The surface this binder covers lies near the C-terminal end of the AP complex sigma subunit. It is mostly helical, with nonpolar side chains set among charged ones.

The target's sequence: MIKFLLVVNKQGQTRVSKYYCNEFLKEKRPLFEAEIVRKCFSRAQHQCSFIEYHNFKVVYRRYASLFFLIGIDDQENELGIFEFIHNFVQVLDKYLQEKFQKSVSELDIMFNLEVVHMILGEMICNGYIIETNQSRILAPILAVDKLN

The starting design, an 82-residue minibinder: SSSSSGRAFSKAEVEYLAAFASRELDRIAKRHGLSREQVEKIMKALVKVLRNFRLTPEITDLESLASRMLRNLLFKKLGVRV

Predicted complex (target, then binder):
Amino acid sequence: MIKFLLVVNKQGQTRVSKYYCNEFLKEKRPLFEAEIVRKCFSRAQHQCSFIEYHNFKVVYRRYASLFFLIGIDDQENELGIFEFIHNFVQVLDKYLQEKFQKSVSELDIMFNLEVVHMILGEMICNGYIIETNQSRILAPILAVDKLN
Amino acid sequence: SSSSSGRAFSKAEVEYLAAFASRELDRIAKRHGLSREQVEKIMKALVKVLRNFRLTPEITDLESLASRMLRNLLFKKLGVRV
Repeated sequence: MIKFLLVVNKQGQTRVSKYYCNEFLKEKRPLFEAEIVRKCFSRAQHQCSFIEYHNFKVVYRRYASLFFLIGIDDQENELGIFEFIHNFVQVLDKYLQEKFQKSVSELDIMFNLEVVHMILGEMICNGYIIETNQSRILAPILAVDKLN
Repeated sequence: SSSSSGRAFSKAEVEYLAAFASRELDRIAKRHGLSREQVEKIMKALVKVLRNFRLTPEITDLESLASRMLRNLLFKKLGVRV
């Protein structure tokens, strides 16, 4: 299963944080996120990565100034998660092109956090990937947007 | 834009999907302590969304679609995550 998803900037500041299991106490999340980000950033120039962290793995990808980090258990497919990150970025890009004719940036994430969470809610349920078709993901989101 | 292609729901389809979503919303309202006014606000918004929606061929599970619209409205209007 997916345990958590983080989106962080180059300075290590968390812009999106989503947890799918109860083992991550809310008061401990800032320190935990800082440690995970520090480990990922210390991998330096070797950018495509799977790291081990105690009892789970972290898959991460960089897209311009943003780093996408997904923590998984041993039952989850690392390469499938790597492809999921790409698909999630493509869905974000597709949404922004529909609304603002642009590609995703850090500022877009910050000003559209509710939509980012709605997209994640279409793609992941209880830590499992349930939808990958970009048009099916966006249909209920864009329909609600038109309402205002 | 591509969001304007597809077919509209019939009146019967809107009524069916609204009734389906109303039963789901009743369960959510009990769990999250939503007021009667909040439930009515969400259902009115959902009916508007259904009436304006253009169904495209890749969408085959209409009850799932209505549930996802309901979830998105709850989050956007009330900040409730389900």

Every structure and outcome here is a computed prediction, unverified by measurement. At the start, the binder's third helix lay across the target's Met118, Glu122, Pro140 and Val144, while its second helix and the following loop covered the target's Ala139, Ala143 and Leu147. Each mutant was made from the best design so far, called the parent, and compared with it.

With Arg68 changed to Tyr, predicted affinity fell far below the parent's. The arginine, in the third helix, had formed a salt bridge with the target's Glu122, hydrogen-bonded to its Arg136 backbone and rested against its Pro140. Tyrosine has no positive charge and probably could not fill the same role. The mutant could not be placed reliably on the target.

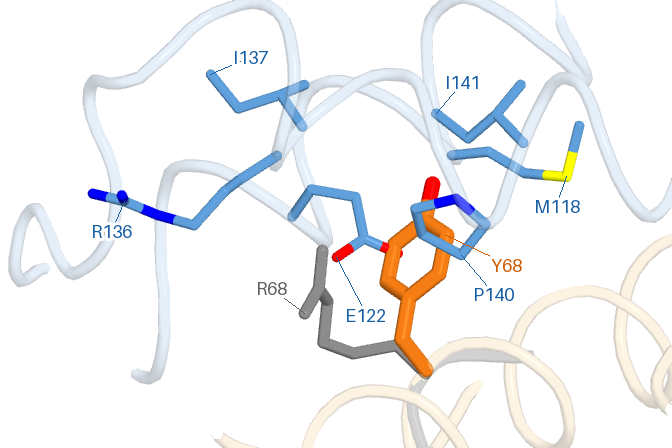
Arg68 (gray) to Tyr (orange), overlaid on the parent's pose, with target residues including Glu122, Arg136 and Pro140 in blue. Only one of the repeated predictions is pictured each time, with dashes for its possible hydrogen bonds; a bond that most other predictions lack is treated as absent in the text.

Owing to the substitution of Asn72 to Trp, the modelled complex strengthened greatly. One helical turn from Arg68, the asparagine had touched the target's Met118 and hydrogen-bonded to its Glu122. Tryptophan spread across the target's Glu114, Val115, Met118, Ile141 and Val144, and hydrogen-bonded to its Asp145. The broad ring probably buried nonpolar surface that asparagine was too small to cover. This mutant became the parent.

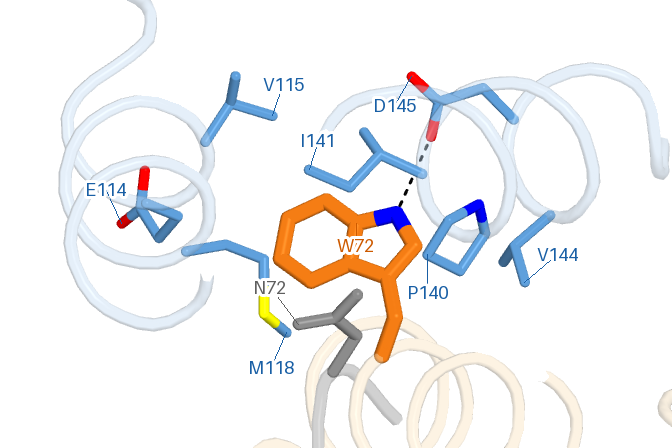
Asn72 to Trp, with the target's Met118, Ile141, Val144 and Asp145.

Versus that parent, the Leu65 to Phe mutant was predicted to be a far weaker binder. Leucine, in the third helix, had sat against the target's Pro140, and phenylalanine touched both that proline and the neighboring Ala139. The contacts do not explain the loss, though the rigid ring may have fitted awkwardly.

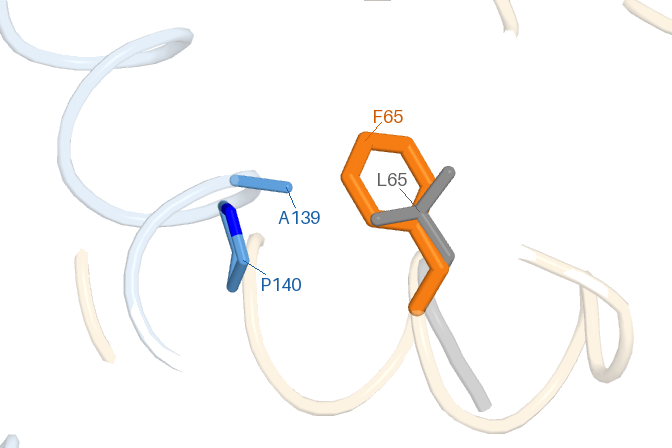
Leu65 to Phe, beside the target's Ala139 and Pro140.

The calculations indicated that Ser3 to Leu was roughly neutral toward complex formation. Neither residue, in the binder's N-terminal tail, kept a consistent contact with the target, so the greasier side chain apparently had nothing to grip. The parent kept its serine.

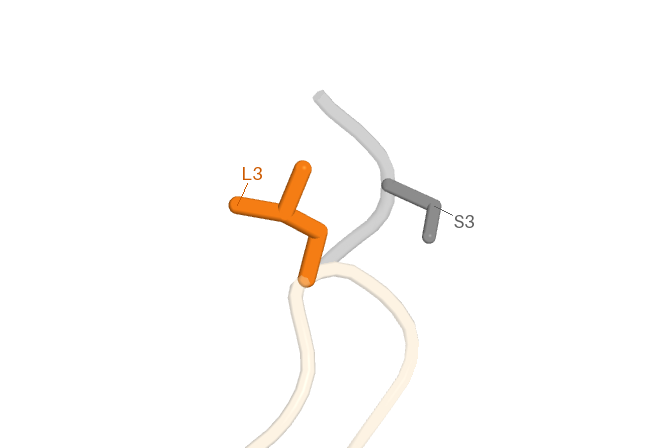
Ser3 to Leu, with the parent overlaid on the mutant's pose and no target residue near enough to draw.

The Val49 to Met mutant was expected to bind far less tightly than the parent. From the second helix, valine had nestled against the target's Ala143, Val144 and Leu147. With methionine, no dependable binding arrangement emerged, perhaps because the longer side chain needed more room than the facing helices allowed.

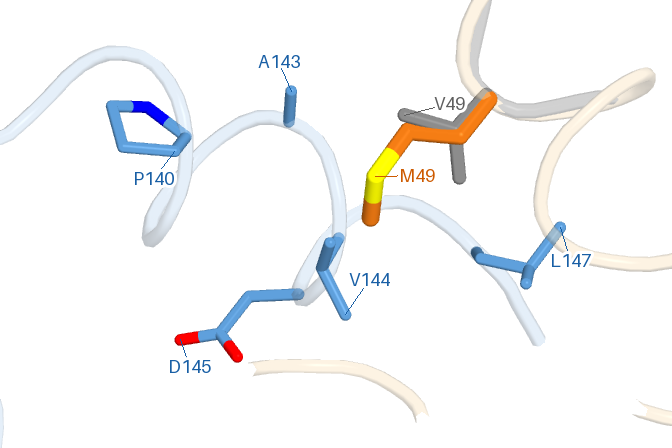
Val49 to Met, overlaid on the parent's pose near the target's Ala143, Val144 and Leu147.

When Ala45 to Gly, Lys48 to Ala and Phe53 to Met were combined, predicted engagement of the target waned. Lys48 had leaned on the target's Leu147, which alanine only grazed, as did position 45 before and after. Met53 kept the phenylalanine's contacts with the target's Ala139 and Ala143. Thinner packing, a helix loosened by glycine or the missing aromatic ring could each have contributed.

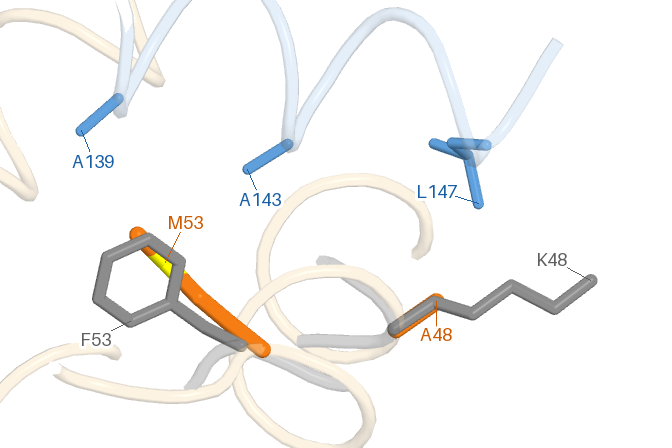
Phe53 to Met and Lys48 to Ala, with the target's Ala139, Ala143 and Leu147.

With Val49 changed to Thr, predicted affinity stayed close to the parent's. Threonine still met the target's Ala143 and Val144, though no longer its Leu147. It shares valine's compact, branched shape, so the contrast with methionine suggests that size mattered more here than a wholly nonpolar side chain. Valine remained in the parent.

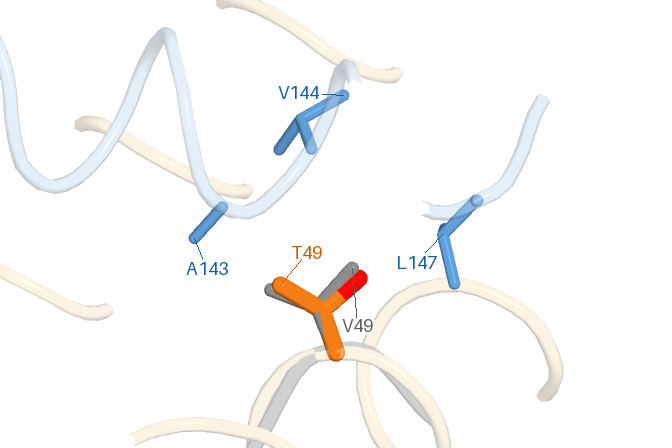
Val49 to Thr, facing the target's Ala143, Val144 and Leu147.

As a result of Leu73 to Val, the computed complex grew stronger. Both side chains touched the target's Val144 from the third helix, but contacts shifted elsewhere. The binder's Arg68 and Arg71 gained hydrogen bonds to the target's backbone at Arg136 and Gly121, respectively, and its Ala45 met the target's Leu147. Meanwhile, Trp72 left the target's Glu114 and Val115, and Met69 left the target's Val144. The shorter side chain may have let the helix settle differently. Val73 was carried forward.

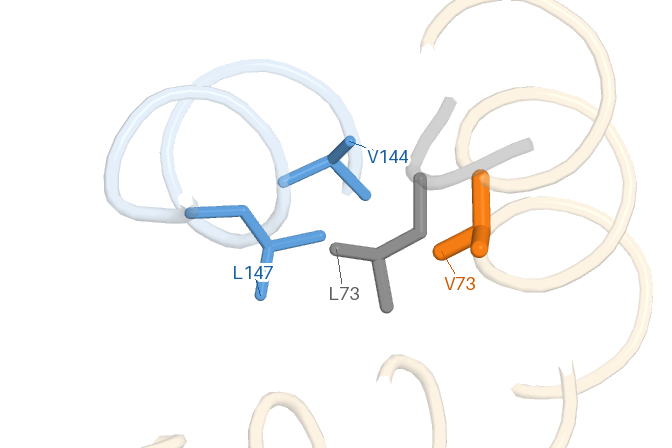
Leu73 to Val, near the target's Val144 and Leu147.

Against this new parent, the Arg71 to Ala mutant was modelled as much the weaker binder. Arginine had lain against the target's Gly121 and hydrogen-bonded to its backbone, whereas alanine only brushed the target's Met118. The neighboring Trp72 also shifted, trading the target's His117 and Gly121 for its Val115, Ile141 and Asp145. A long hydrogen-bond donor probably helped anchor this part of the helix.

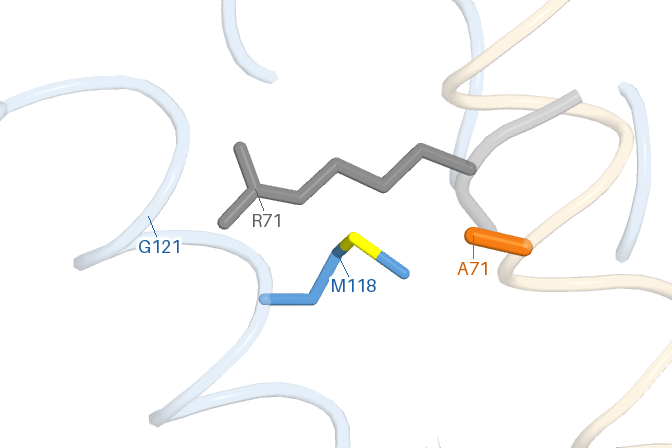
Arg71 to Ala, with the target's Met118 and Gly121.

Leu65 to Phe, now made alongside Val73, strongly disfavored complex formation in the calculations. Once more the ring added the target's Ala139 to the existing Pro140 contact. This time the binder's Arg71 stopped packing against the target's Gly121, and its Arg81 lost a hydrogen bond to the target's His117. Large losses in both backgrounds suggest that this position had little tolerance for the bulkier ring.

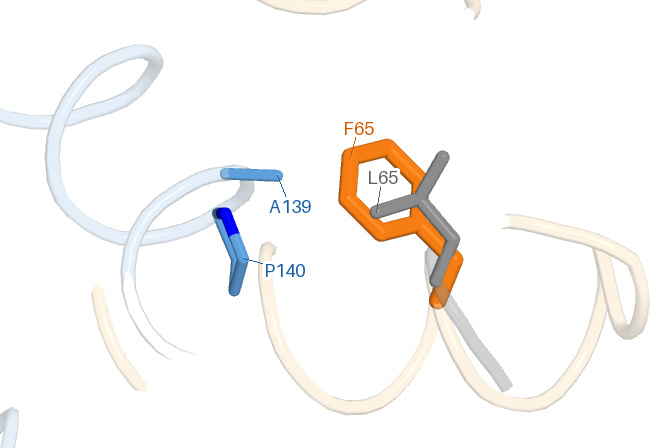
Leu65 to Phe in the Val73 parent, beside the target's Ala139 and Pro140.

The mutant combining Ser2 to Leu, Thr56 to Pro and Leu78 to Phe was predicted to bind more tightly than the parent. Ser2 had made no lasting contact, but Leu2 lay against the target's Leu138 and Leu142, and the tail formed hydrogen bonds to the target's Glu98 and Lys146. Pro56, in a loop, skimmed the target's Ser135 and Ala139, where threonine had had no regular partner, and position 78 stayed out of the interface. Nonpolar anchoring of the tail is a plausible explanation, but no substitution was tested alone. All three were kept.

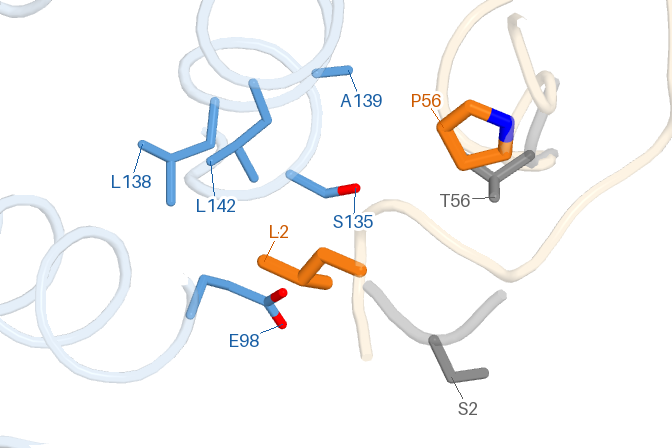
Ser2 to Leu and Thr56 to Pro, with the parent overlaid on the mutant's pose, near the target's Glu98, Ser135, Leu138 and Leu142.

After Arg81 was changed to Asp, modelled engagement of the target intensified. Near the binder's C-terminus, arginine had placed a positive charge close to the target's Lys18. Aspartate removed that pairing and hydrogen-bonded to the target's His117. Both the relief of repulsion and the new bond may have helped, and Asp81 joined the parent.

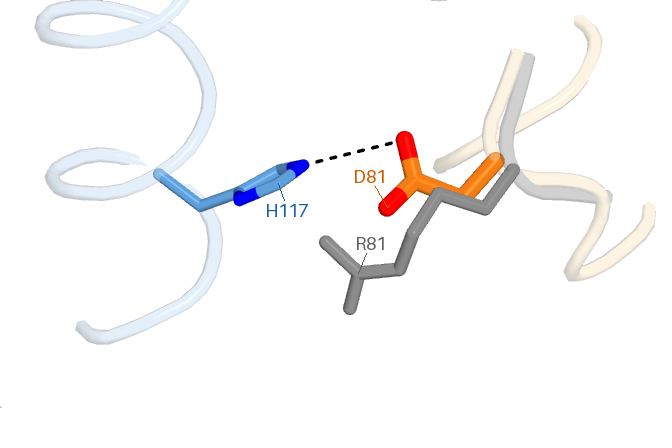
Arg81 to Asp, beside the target's His117.

With Ser1 to Asn, Trp72 to Asn and Lys77 to Met together, predicted affinity dropped sharply. In the parent, Ser1 had hydrogen-bonded to the target's Glu98, and Trp72 had covered the target's Met118, Gly121, Glu122 and Val144. Lys77 had touched the target's Leu147 and bonded to its Asn148 backbone. The mutant's position on the target was too uncertain to interpret, and this result alone could not separate the three effects.

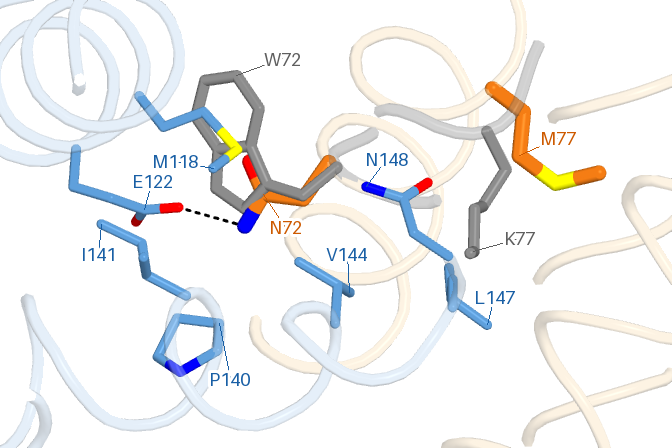
Trp72 to Asn and Lys77 to Met, with the target's Met118, Glu122, Val144, Leu147 and Asn148.

Owing to the combination of Glu58 to Asn, Phe75 to Asn and Lys77 to Val, the modelled complex weakened greatly. Glu58 had met the target's Ser135 and Arg136 from a loop, and Phe75 had covered the target's Glu114, His117 and Met118. No trustworthy structure of the mutant complex emerged. Losing the aromatic cover, or the lysine's hold on the target's C-terminus, could have mattered, but neither was isolated.

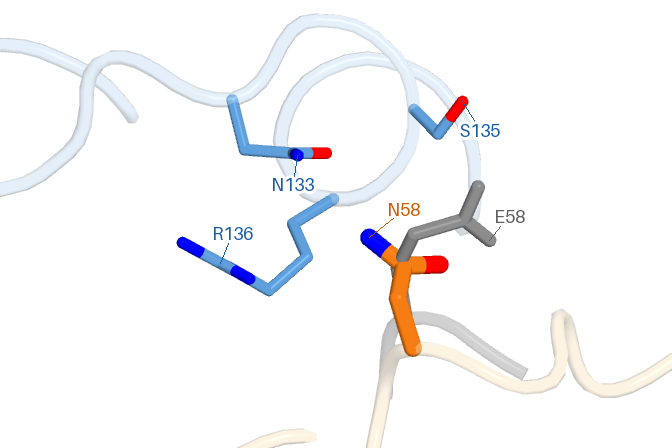
Glu58 to Asn, overlaid on the parent's pose near the target's Asn133, Ser135 and Arg136.

Versus the parent, the mutant carrying only Trp72 to Asn was predicted to be by far the weaker binder. Asparagine kept the hydrogen bond to the target's Glu122 and still touched its Met118 and Val144, but lost the packing against its Gly121 and Glu122. The binder's Arg68 and Met69 also came away from the target's Pro140. Tryptophan's value therefore seemed to lie in its bulk, and its removal could have been enough to sink the earlier triple mutant that contained it.

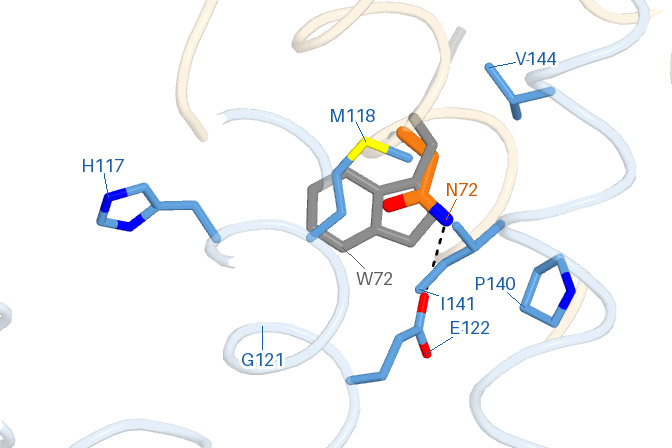
Trp72 to Asn, with the target's Met118, Gly121, Glu122 and Val144.

The calculations indicated that Trp72 to Asp heavily disfavored complex formation, and they gave no reliable placement for the binder. Aspartate, like asparagine, is too small to replace the ring's packing. It would also bring a negative charge near the target's Glu122 and Asp145, a likely additional cost.

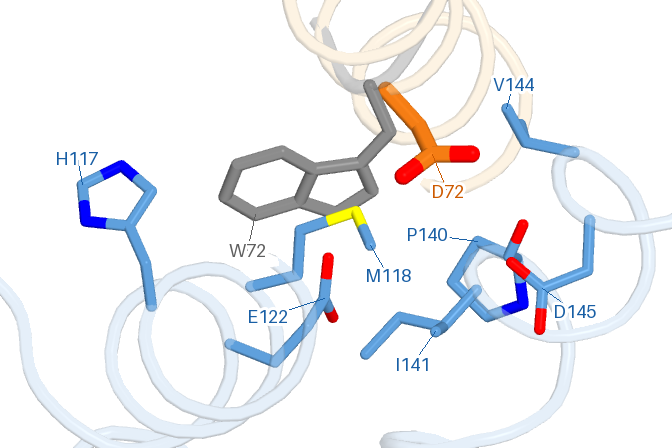
Trp72 to Asp, overlaid on the parent's pose near the target's Met118, Glu122, Val144 and Asp145.

The best design overall carried Ser2 to Leu, Thr56 to Pro, Asn72 to Trp, Leu73 to Val, Leu78 to Phe and Arg81 to Asp. It was predicted to bind far better than the start, with a confidently modelled interface.

Its sequence: SLSSSGRAFSKAEVEYLAAFASRELDRIAKRHGLSREQVEKIMKALVKVLRNFRLPPEITDLESLASRMLRWVLFKKFGVDV

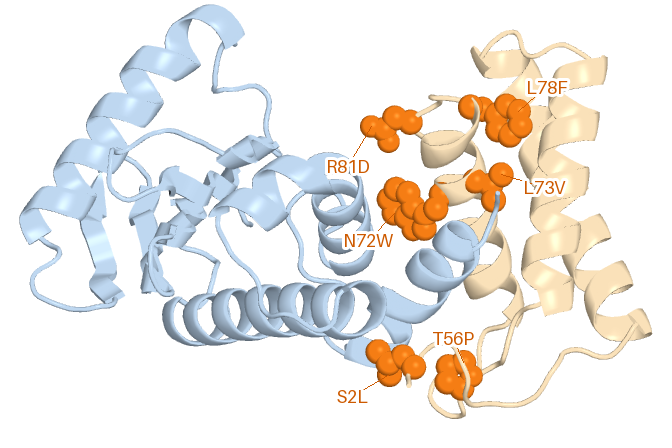
The whole final complex, with the target in pale blue, the binder in pale orange and side chains that differ from the start as orange spheres.

For this target, the predictions favored an interface built around the binder's third helix. They called for a large aromatic residue at 72, over the target's Met118 and Val144, beside a compact valine at 73. Arginines suited 68 and 71, the former pairing with the target's Glu122 and both reaching its backbone. At the edge, aspartate was preferred to arginine at 81, near the target's His117 and Lys18. Evidence from combined substitutions, which is less certain, supported a nonpolar residue at 2 against the target's Leu138 and Leu142, and keeping the binder's Lys48, Phe53, Phe75 and Lys77.

The predictions argued against small polar or acidic residues at 72, against giving up either anchoring arginine, and against enlarging side chains that already fitted. Leucine did better than phenylalanine at 65, over the target's Pro140, and valine or threonine did better than methionine at 49, against the target's Ala143.